User: The target is the bacterial small ribosomal subunit protein uS17. The site mixes greasy and charged side chains on strands and loops, so how does a nanobody cover the first without stranding the second?

Target sequence: MNASKKKDSNSKIVTGVVVSNKMDKTAVVAIERLEQHALYKKRIRKTTKLSVHDPENSCNIGDIIAIRETRPISKCKSWALVEVLTKSKIVD

Starting nanobody: EVQLVESGGGVVQPGGSLRLSCVASRISVRLNIMAWYRQTPGNQRDWLATIMPLGLPVYADSVKGRFTVSRDNAKNTVYLQMNSLRPEDTALYYCRDQTDDYWGQGTLVTVSS

A model of the two together, with the target as the first chain:
């Protein structure tokens, strides 16, 4: 009996592109989002780079990955890798 | 079935420019993560650039500043503008739908004097 499924009410999974993997256990990931500009009431595209916890060093530059916000892992790192969706490195 | 058709390859002098096109069918370039890769003989395919659904371009360091990825949603087409071309840019260039993991057939770019 190992089916302890819990409803995850506030975790958001975000898709991003790995832009750096030079740090141990950390990938830098670019995400995009729409933000509403308070003054103009228009949606504008915003880009954010996030430090993402990658404990097995699974991410390579160019990978498409799923990430989720977590409790802070370190001072500057509050996102974690969920899975690699599409690998950049392809072996024929 | 998804089809990705690259075009615009050819022979160009060093320092020249080319624009590659990738026309998609059965998927929407607006909704999907689209990318460009290239391959030289005897090597794996190298990632060059990705364009995200909201239009965020991301580039490999080797091409940043020289190549620009863009798209035209009305034509369901992704572009790769290649400037300041060098002989080492000679390769078969592929369009990839990274969301559904489909590849085009490739278009050959040769940079030589």
């Amino acid at each position: 009996m190992n089916a302890s499924k819990k409803k995850d009410s506030n975790s958001k999974i975000v898709t991003g592109v790995v832009v750096s993997n030079k740090m141990d256990k950390t990938a830098v990931v670019a995400i995009e989002r729409l933000e509403q500009h308070a003054l103009y009431k228009k949606r504008i595209r915003k880009t954010t780079k996030l430090s993402v916890h990658d404990p097995e060093n699974s991410c390579n530059i160019g990978d498409i990955i799923a990430i989720r916000e977590t409790r802070p892992i370190s001072k500057c790192k509050s996102w974690a890798l969920v899975e690699v969706l599409t690998k950049s490195k392809i072996v024929d | 079935e998804v089809q990705l058709v690259e075009s615009g390859g050819g022979v160009v002098q060093p320092g020249g420019s080319l624009r590659l096109s990738c026309v998609a069918s059965r998927i929407s370039v607006r909704l999907n993560i689209m990318a460009w890769y290239r391959q030289t003989p005897g090597n794996q395919r190298d990632w060059l650039a990705t364009i995200m659904p909201l239009g965020l371009p991301v580039y490999a360091d080797s091409v940043k500043g020289r190549f620009t990825v863009s798209r035209d949603n009305a034509k369901n087409t992704v572009y790769l503008q290649m400037n300041s071309l060098r002989p080492e840019d000679t390769a078969l260039y592929y369009c990839r739908d990274q969301t559904d993991d489909y590849w085009g057939q490739g278009t050959l770019v040769t940079v030589s004097s």

Reply: Burying nonpolar surface helps only if the polar groups beside it keep a partner, whether protein or water. All structures and binding outcomes here come from a prediction model, not from measurement. Numbering runs sequentially along each chain, without an antibody scheme. Every swap is in the binder, and each round is compared with the incumbent, the best design so far.

User: What does T50R+P57F+V58E do?

Reply: It is predicted to bind far more weakly, and the model cannot settle on a pose. In the binder's CDR2, Val58 rests against target Val17, Thr50 grazes it, and Pro57 has no lasting contact. Two charges beside a nonpolar valine may be costly to bury. The starting design stays.

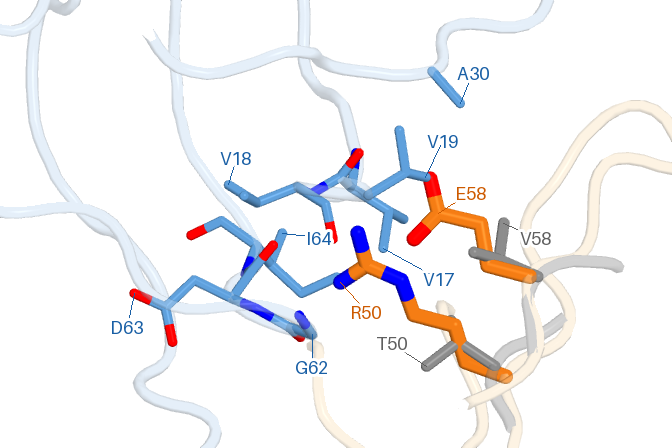
T50R and V58E overlaid on the earlier pose near target Val17 and Val19, with old side chains gray, new ones orange and target residues blue. Only one of the repeated predictions is pictured each time, with dashes for its possible hydrogen bonds; the text counts only contacts that most of the models share.

User: And L56E+V58M?

Reply: The predicted effect is strongly negative, with no reliable pose. Binder Leu56 lies against target Glu32 and Thr47, so a glutamate there would plausibly be repelled by Glu32. Methionine also lengthens the side chain facing target Val17.

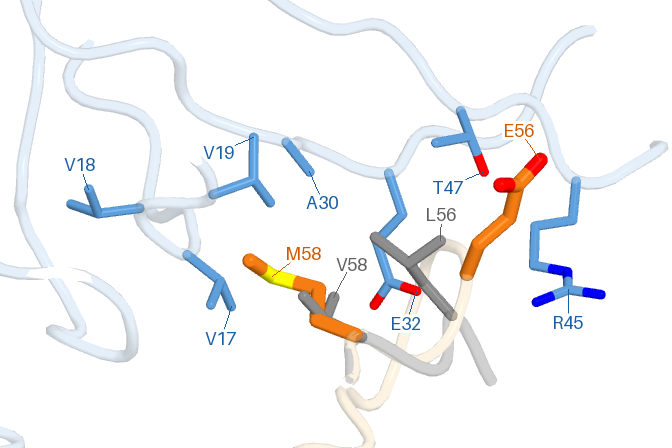
L56E and V58M overlaid on the earlier pose near target Val17, Glu32 and Thr47.

User: What about G55E+L56T+R96T?

Reply: By the model, it is much less likely to bind, and its placement is uncertain. Binder Gly55 hydrogen-bonds through its backbone to target Glu32 and Arg45, while Arg96 in CDR3 reaches the backbone of target Lys87. The swaps put an acid near Glu32 and shorten two contacting side chains; any could be responsible.

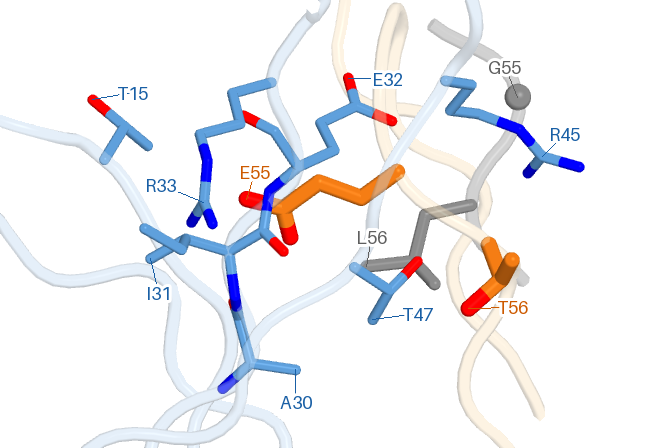
G55E and L56T overlaid on the earlier pose near target Glu32, Arg45 and Thr47.

User: How does P57Y+V58L+Q98N fare?

Reply: It is predicted to impair binding severely, leaving no dependable pose. Binder Gln98 touches target Ile64 and Thr86, and Val58 meets target Val17. Leucine and asparagine keep the chemistry but alter the reach, so shape may matter, unless the bulky Tyr57 is to blame.

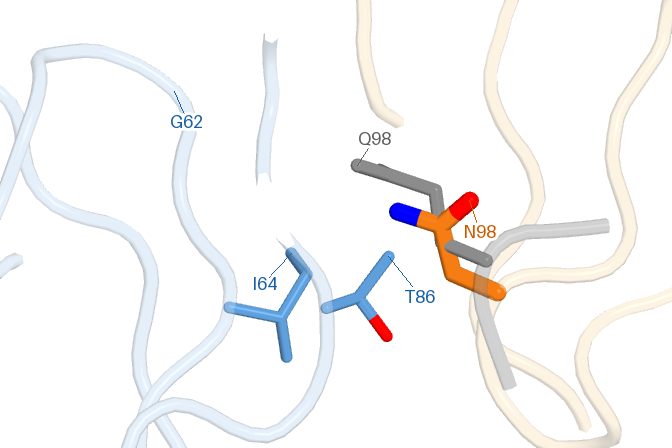
Q98N near target Ile64 and Thr86.

User: And L54G+V58T+Q98I?

Reply: Predicted binding is far weaker, without a settled pose. Binder Leu54 covers target Glu32, Arg33, Leu34 and Arg45, and glycine gives up that cover. Threonine also brings a hydroxyl to target Val17, while isoleucine removes a polar group near target Thr86. The starting design remains the incumbent.

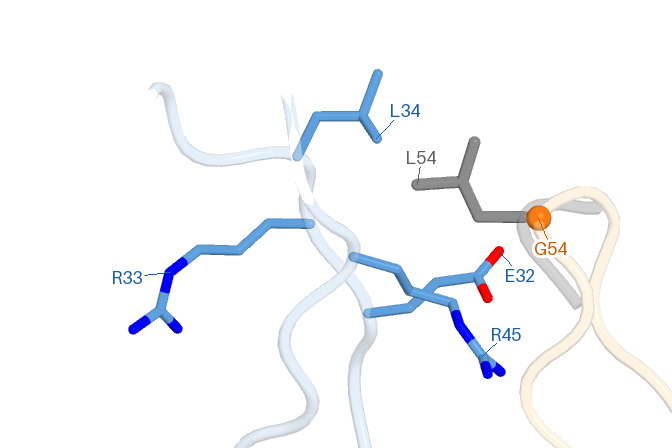
L54G overlaid on the earlier pose near target Glu32, Arg33, Leu34 and Arg45.

User: What does P57T+Q98D do?

Reply: It is predicted to bind more tightly and becomes the incumbent. Binder Asp98 keeps glutamine's contacts with target Ile64 and Thr86, including the backbone hydrogen bond to Thr86. Thr57, like proline, has no regular partner. Elsewhere, binder Trp47 gains target Ser88 and binder Leu56 gains target Ile31. The binder may be seated a little differently, but neither swap can be credited alone.

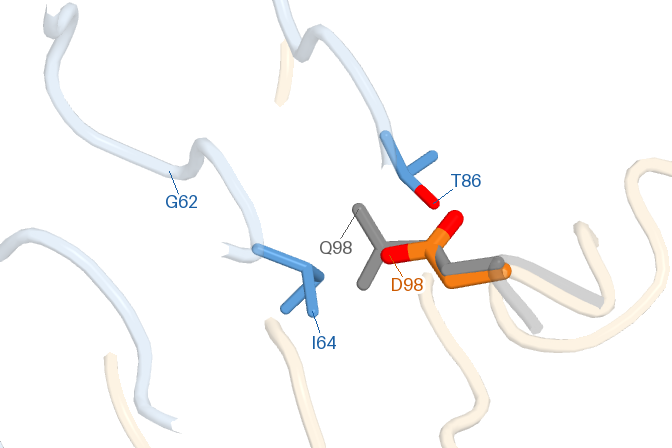
Q98D near target Ile64 and Thr86.

User: What about L31Y+L54F+L56Y?

Reply: The predicted effect is positive, and all three swaps carry forward. Binder Phe54 covers the same target stretch as leucine, keeping the backbone hydrogen bond to Glu32 but losing the one to Arg45. Tyr56 stays against target Ala30, Glu32 and Thr47, trading Ile31 for Val17. Flat rings may suit the carbon stems of these charged target residues. Tyr31 in CDR1 makes no lasting contact.

The binder's framework also engages: Tyr37 and Arg45 hydrogen-bond to the target backbone at Lys87 and Ile90 respectively, and Gln44 meets target Lys89. Binder Asp98 loses its backbone bond to target Thr86.

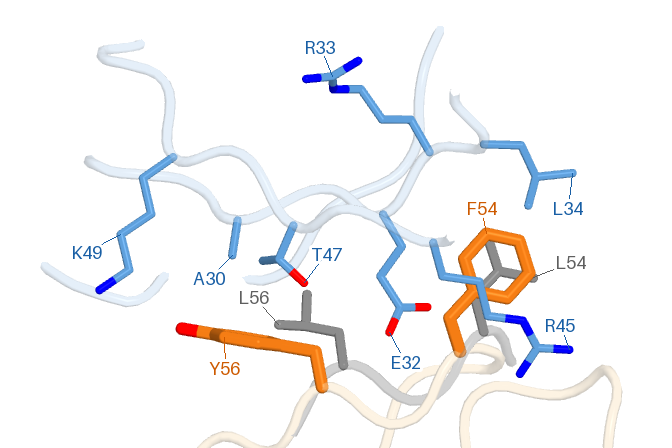
L54F and L56Y near target Ala30, Glu32, Arg45 and Thr47.

User: And N32H+T99N?

Reply: By the model, it is more likely to bind, so it becomes the incumbent. Neither position, in CDR1 and CDR3, holds a contact before or after. Binder Asp98 picks up target Ile64, and Tyr56 lets go of target Val17. The contacts do not really explain the gain.

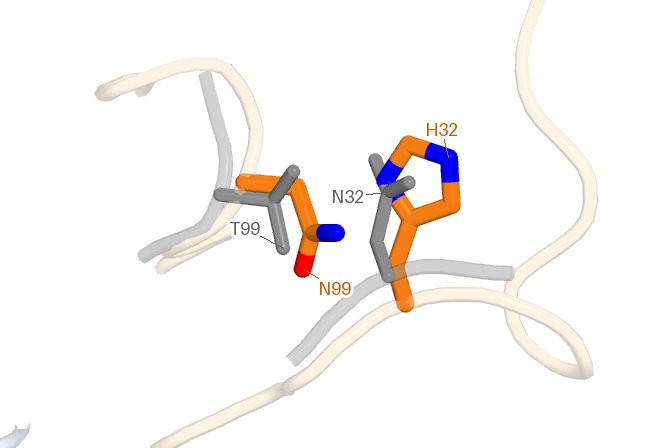
N32H and T99N, with no target residue close enough to draw.

User: How does F54L+Y56L+D98N fare?

Reply: It is predicted to bind more weakly. The binder's leucines still reach the same patch, but Asn98 loses aspartate's hydrogen bond to target Thr86 and its contact with Ile64. Target Lys89 loses both binder Gln44 and a salt bridge to binder Asp46. This fits a preference for the rings, the acid or both.

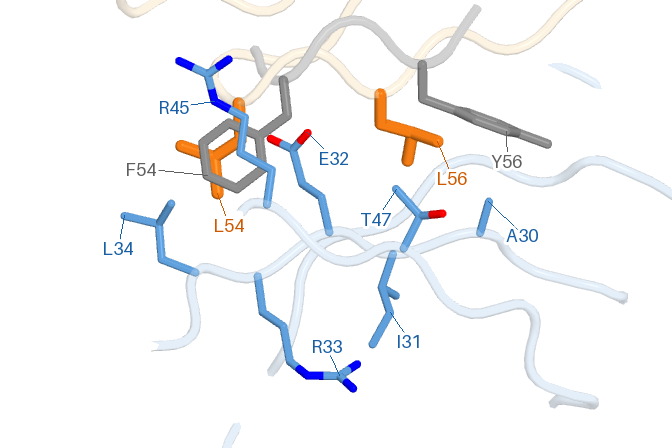
F54L and Y56L near target Glu32, Leu34, Arg45 and Thr47.

User: What about F54L+R96Q?

Reply: The predicted effect is strongly negative, and no trustworthy pose emerges. In the incumbent, binder Arg96 lies against target Thr86 and hydrogen-bonds to it; glutamine is shorter and uncharged. Designs with Leu54 have held a pose, so suspicion leans toward R96Q.

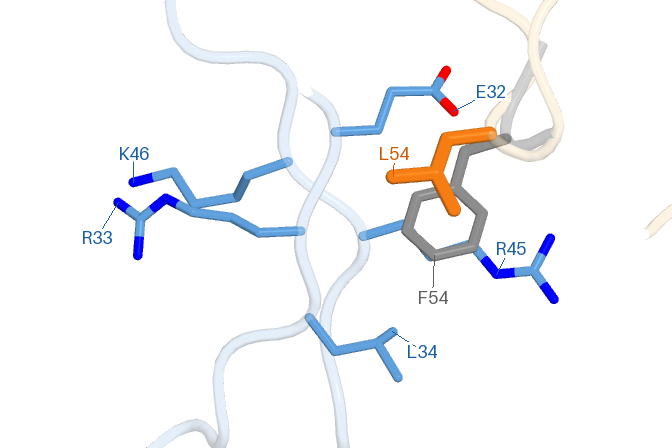
F54L overlaid on the earlier pose near target Glu32, Leu34 and Arg45.

User: And P53R+G55Y+Y56T?

Reply: It is predicted to impair binding greatly. Yet binder Arg53 gains a backbone hydrogen bond to target Glu32, Tyr55 bonds to target Arg45 and Thr47, and Thr56 bonds to target Glu32 and Thr47 while losing Ala30. The new bonds may not repay the lost ring at 56 or the changed loop, since proline and glycine both shape the backbone.

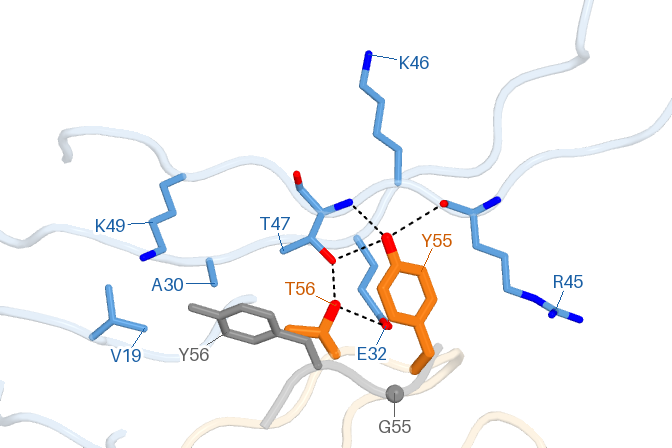
G55Y and Y56T near target Glu32, Arg45 and Thr47.

User: What does F54Q+G55F do?

Reply: By the model, it is far less likely to bind, and the pose is unresolved. Glutamine replaces the binder's ring beside target Leu34 with a polar group. Phenylalanine adds bulk where the binder's backbone approaches target Glu32. Either could unsettle CDR2.

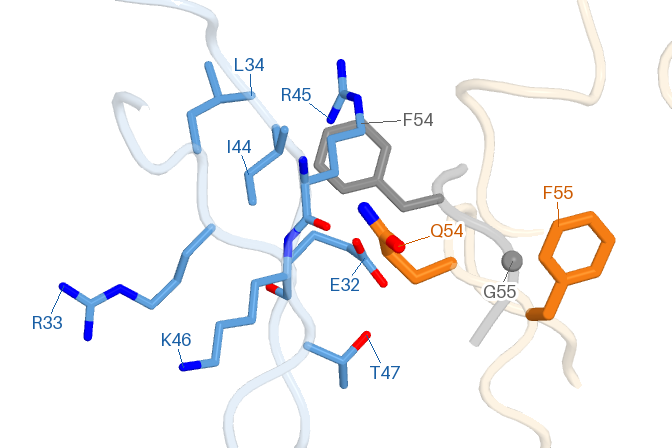
F54Q and G55F near target Glu32, Leu34 and Arg45.

User: How about I33E+M52Y?

Reply: Predicted binding is much weaker, with no clear placement. Binder Ile33 in CDR1 meets target Ile64, and Met52 fits against target Val17 and Glu32. A charge facing isoleucine and a rigid ring replacing flexible methionine are both plausible liabilities.

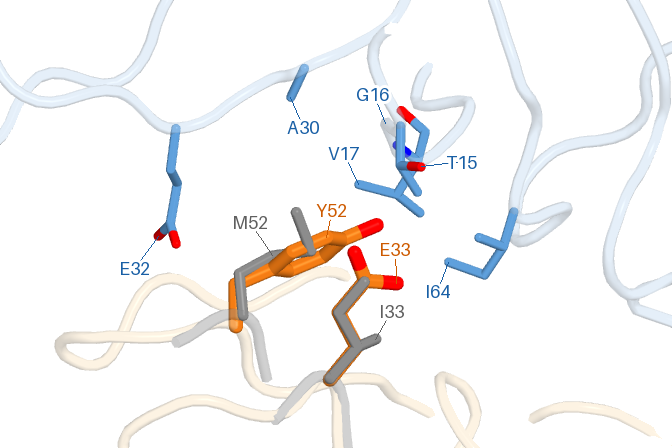
I33E and M52Y overlaid on the earlier pose near target Val17, Glu32 and Ile64.

User: And F54Y+G55N+D98E?

Reply: The predicted effect is heavily negative, and the model finds no convincing pose. The swaps look modest, but they enlarge both binder residues 54 and 55 beside target Glu32 and lengthen the acid that bonds to target Thr86. These spots may have little room to spare.

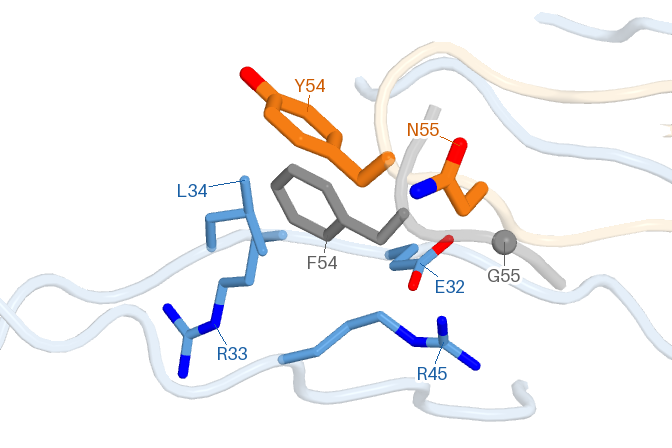
F54Y and G55N near target Glu32, Leu34 and Arg45.

User: What about G55L+D98Y?

Reply: It is predicted to bind more weakly. Binder Leu55 keeps the backbone bond to target Glu32 and adds contact with target Arg45. Tyr98 touches target Ile64 and Thr86 but lacks aspartate's hydrogen bond, and binder Gln44 loses target Lys89 and Val91. Added bulk apparently does not make up for those losses.

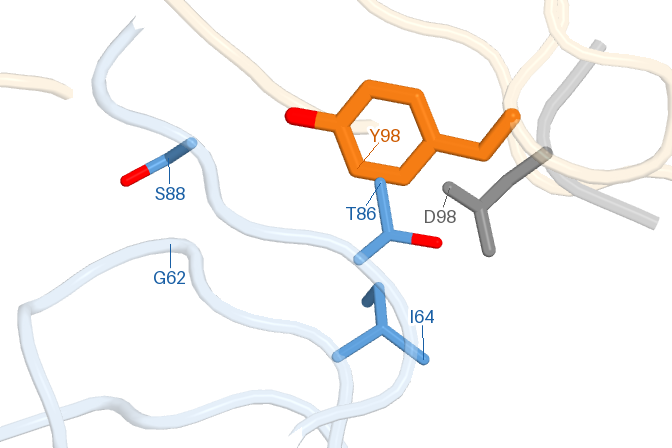
D98Y near target Ile64, Thr86 and Ser88.

User: How does P53R+Y59L fare?

Reply: It is predicted to impair binding. Binder Pro53 only brushes target Glu32, whereas Arg53 bonds to it through the backbone, and position 59 has no regular contact either way. Binder Met52 and Tyr56 gain target Gly16 and Val17 respectively. The contacts do not account for the decline; proline or tyrosine may be supporting CDR2's shape.

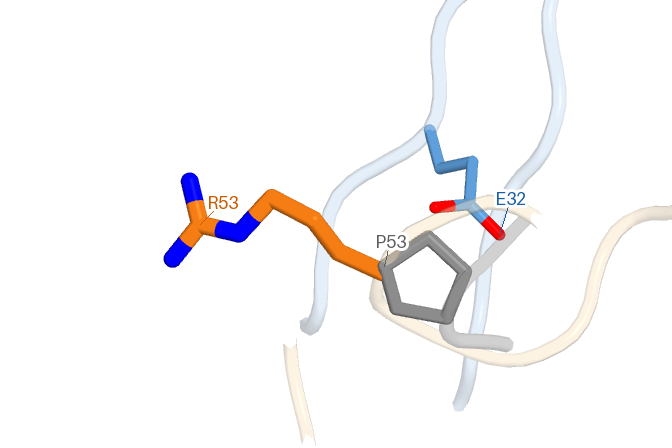
P53R near target Glu32.

User: And I33Y+F54P+R96M?

Reply: By the model, it is much less likely to bind, with no credible pose. Proline removes the binder's ring and backbone NH beside target Glu32. Methionine cannot reproduce arginine's hydrogen bond to target Thr86, and tyrosine may crowd target Ile64.

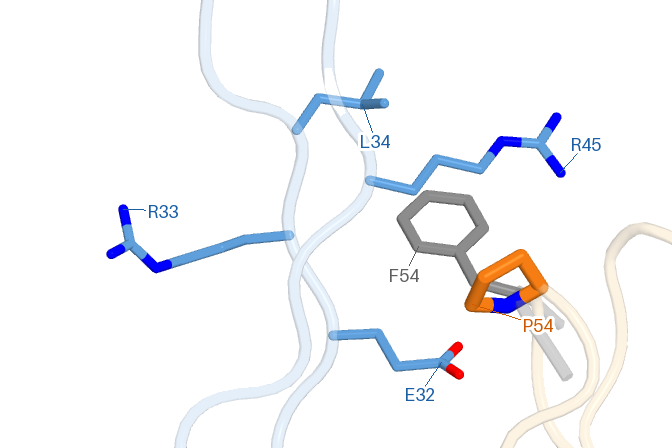
F54P overlaid on the earlier pose near target Glu32, Leu34 and Arg45.

User: What does I33L+F54Y do?

Reply: It is predicted to bind far more weakly. Binder Leu33 still meets target Ile64, and Tyr54 keeps phenylalanine's contacts while adding a backbone bond to target Arg45. Binder Asp98 does lose its hydrogen bond to target Thr86, but that hardly explains so large a drop.

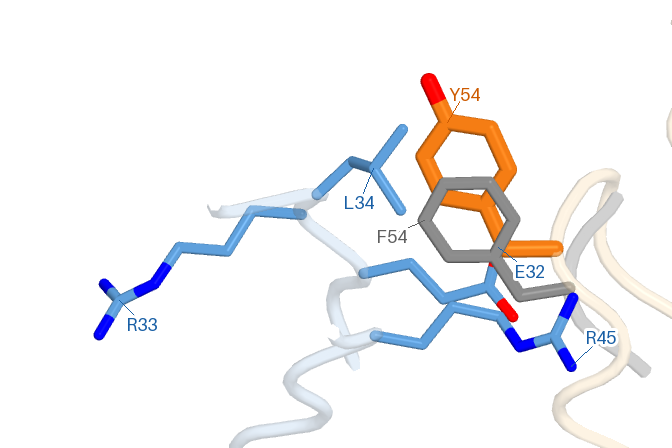
F54Y near target Glu32, Arg33, Leu34 and Arg45.

User: Which design comes out best?

Reply: The incumbent from round eight, carrying L31Y+N32H+L54F+L56Y+P57T+Q98D+T99N. It is predicted to bind far more tightly than the start, though the modelled interface is only moderately confident.

Final sequence: EVQLVESGGGVVQPGGSLRLSCVASRISVRYHIMAWYRQTPGNQRDWLATIMPFGYTVYADSVKGRFTVSRDNAKNTVYLQMNSLRPEDTALYYCRDDNDDYWGQGTLVTVSS

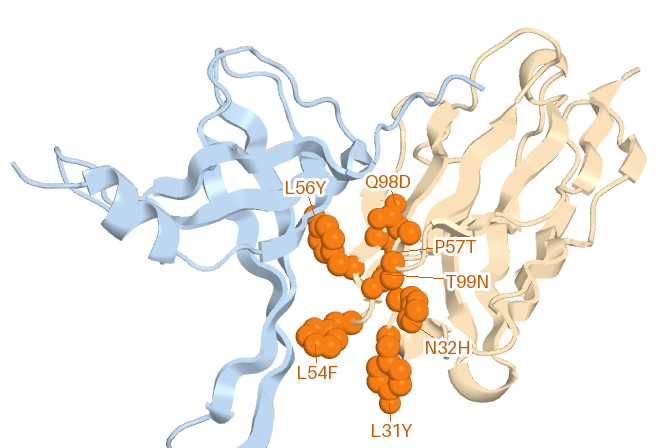
The final complex, with the target pale blue, the binder pale orange and side chains that differ from the start as orange spheres.

User: So what does this target want from a binder?

Reply: Since swaps come in groups, preferences at single positions are inferences. Around target Glu32, the predictions favor binder Phe54 and Tyr56 flanking Gly55, all three hydrogen-bonding through their backbones. They favor nonpolar side chains at the target's greasy spots: binder Met52 at Val17, Val58 at Val17 and Val19, and Ile33 at Ile64. For target Thr86, they favor hydrogen bonds from binder Arg96 and the short acid Asp98.

The framework holds the target's tail. Binder Tyr37, Trp47 and Trp103 provide aromatic cover around target Ser88 and Ile90, while binder Asp46 and Arg45 form salt bridges with target Lys89 and Asp92.

The predictions disfavor acids near target Glu32, charges facing target Val17, and any side chain at binder position 55. Every design replacing binder Ile33, Val58 or Arg96 fares much worse in the model, as do both with Tyr54, so even conservative swaps there deserve caution.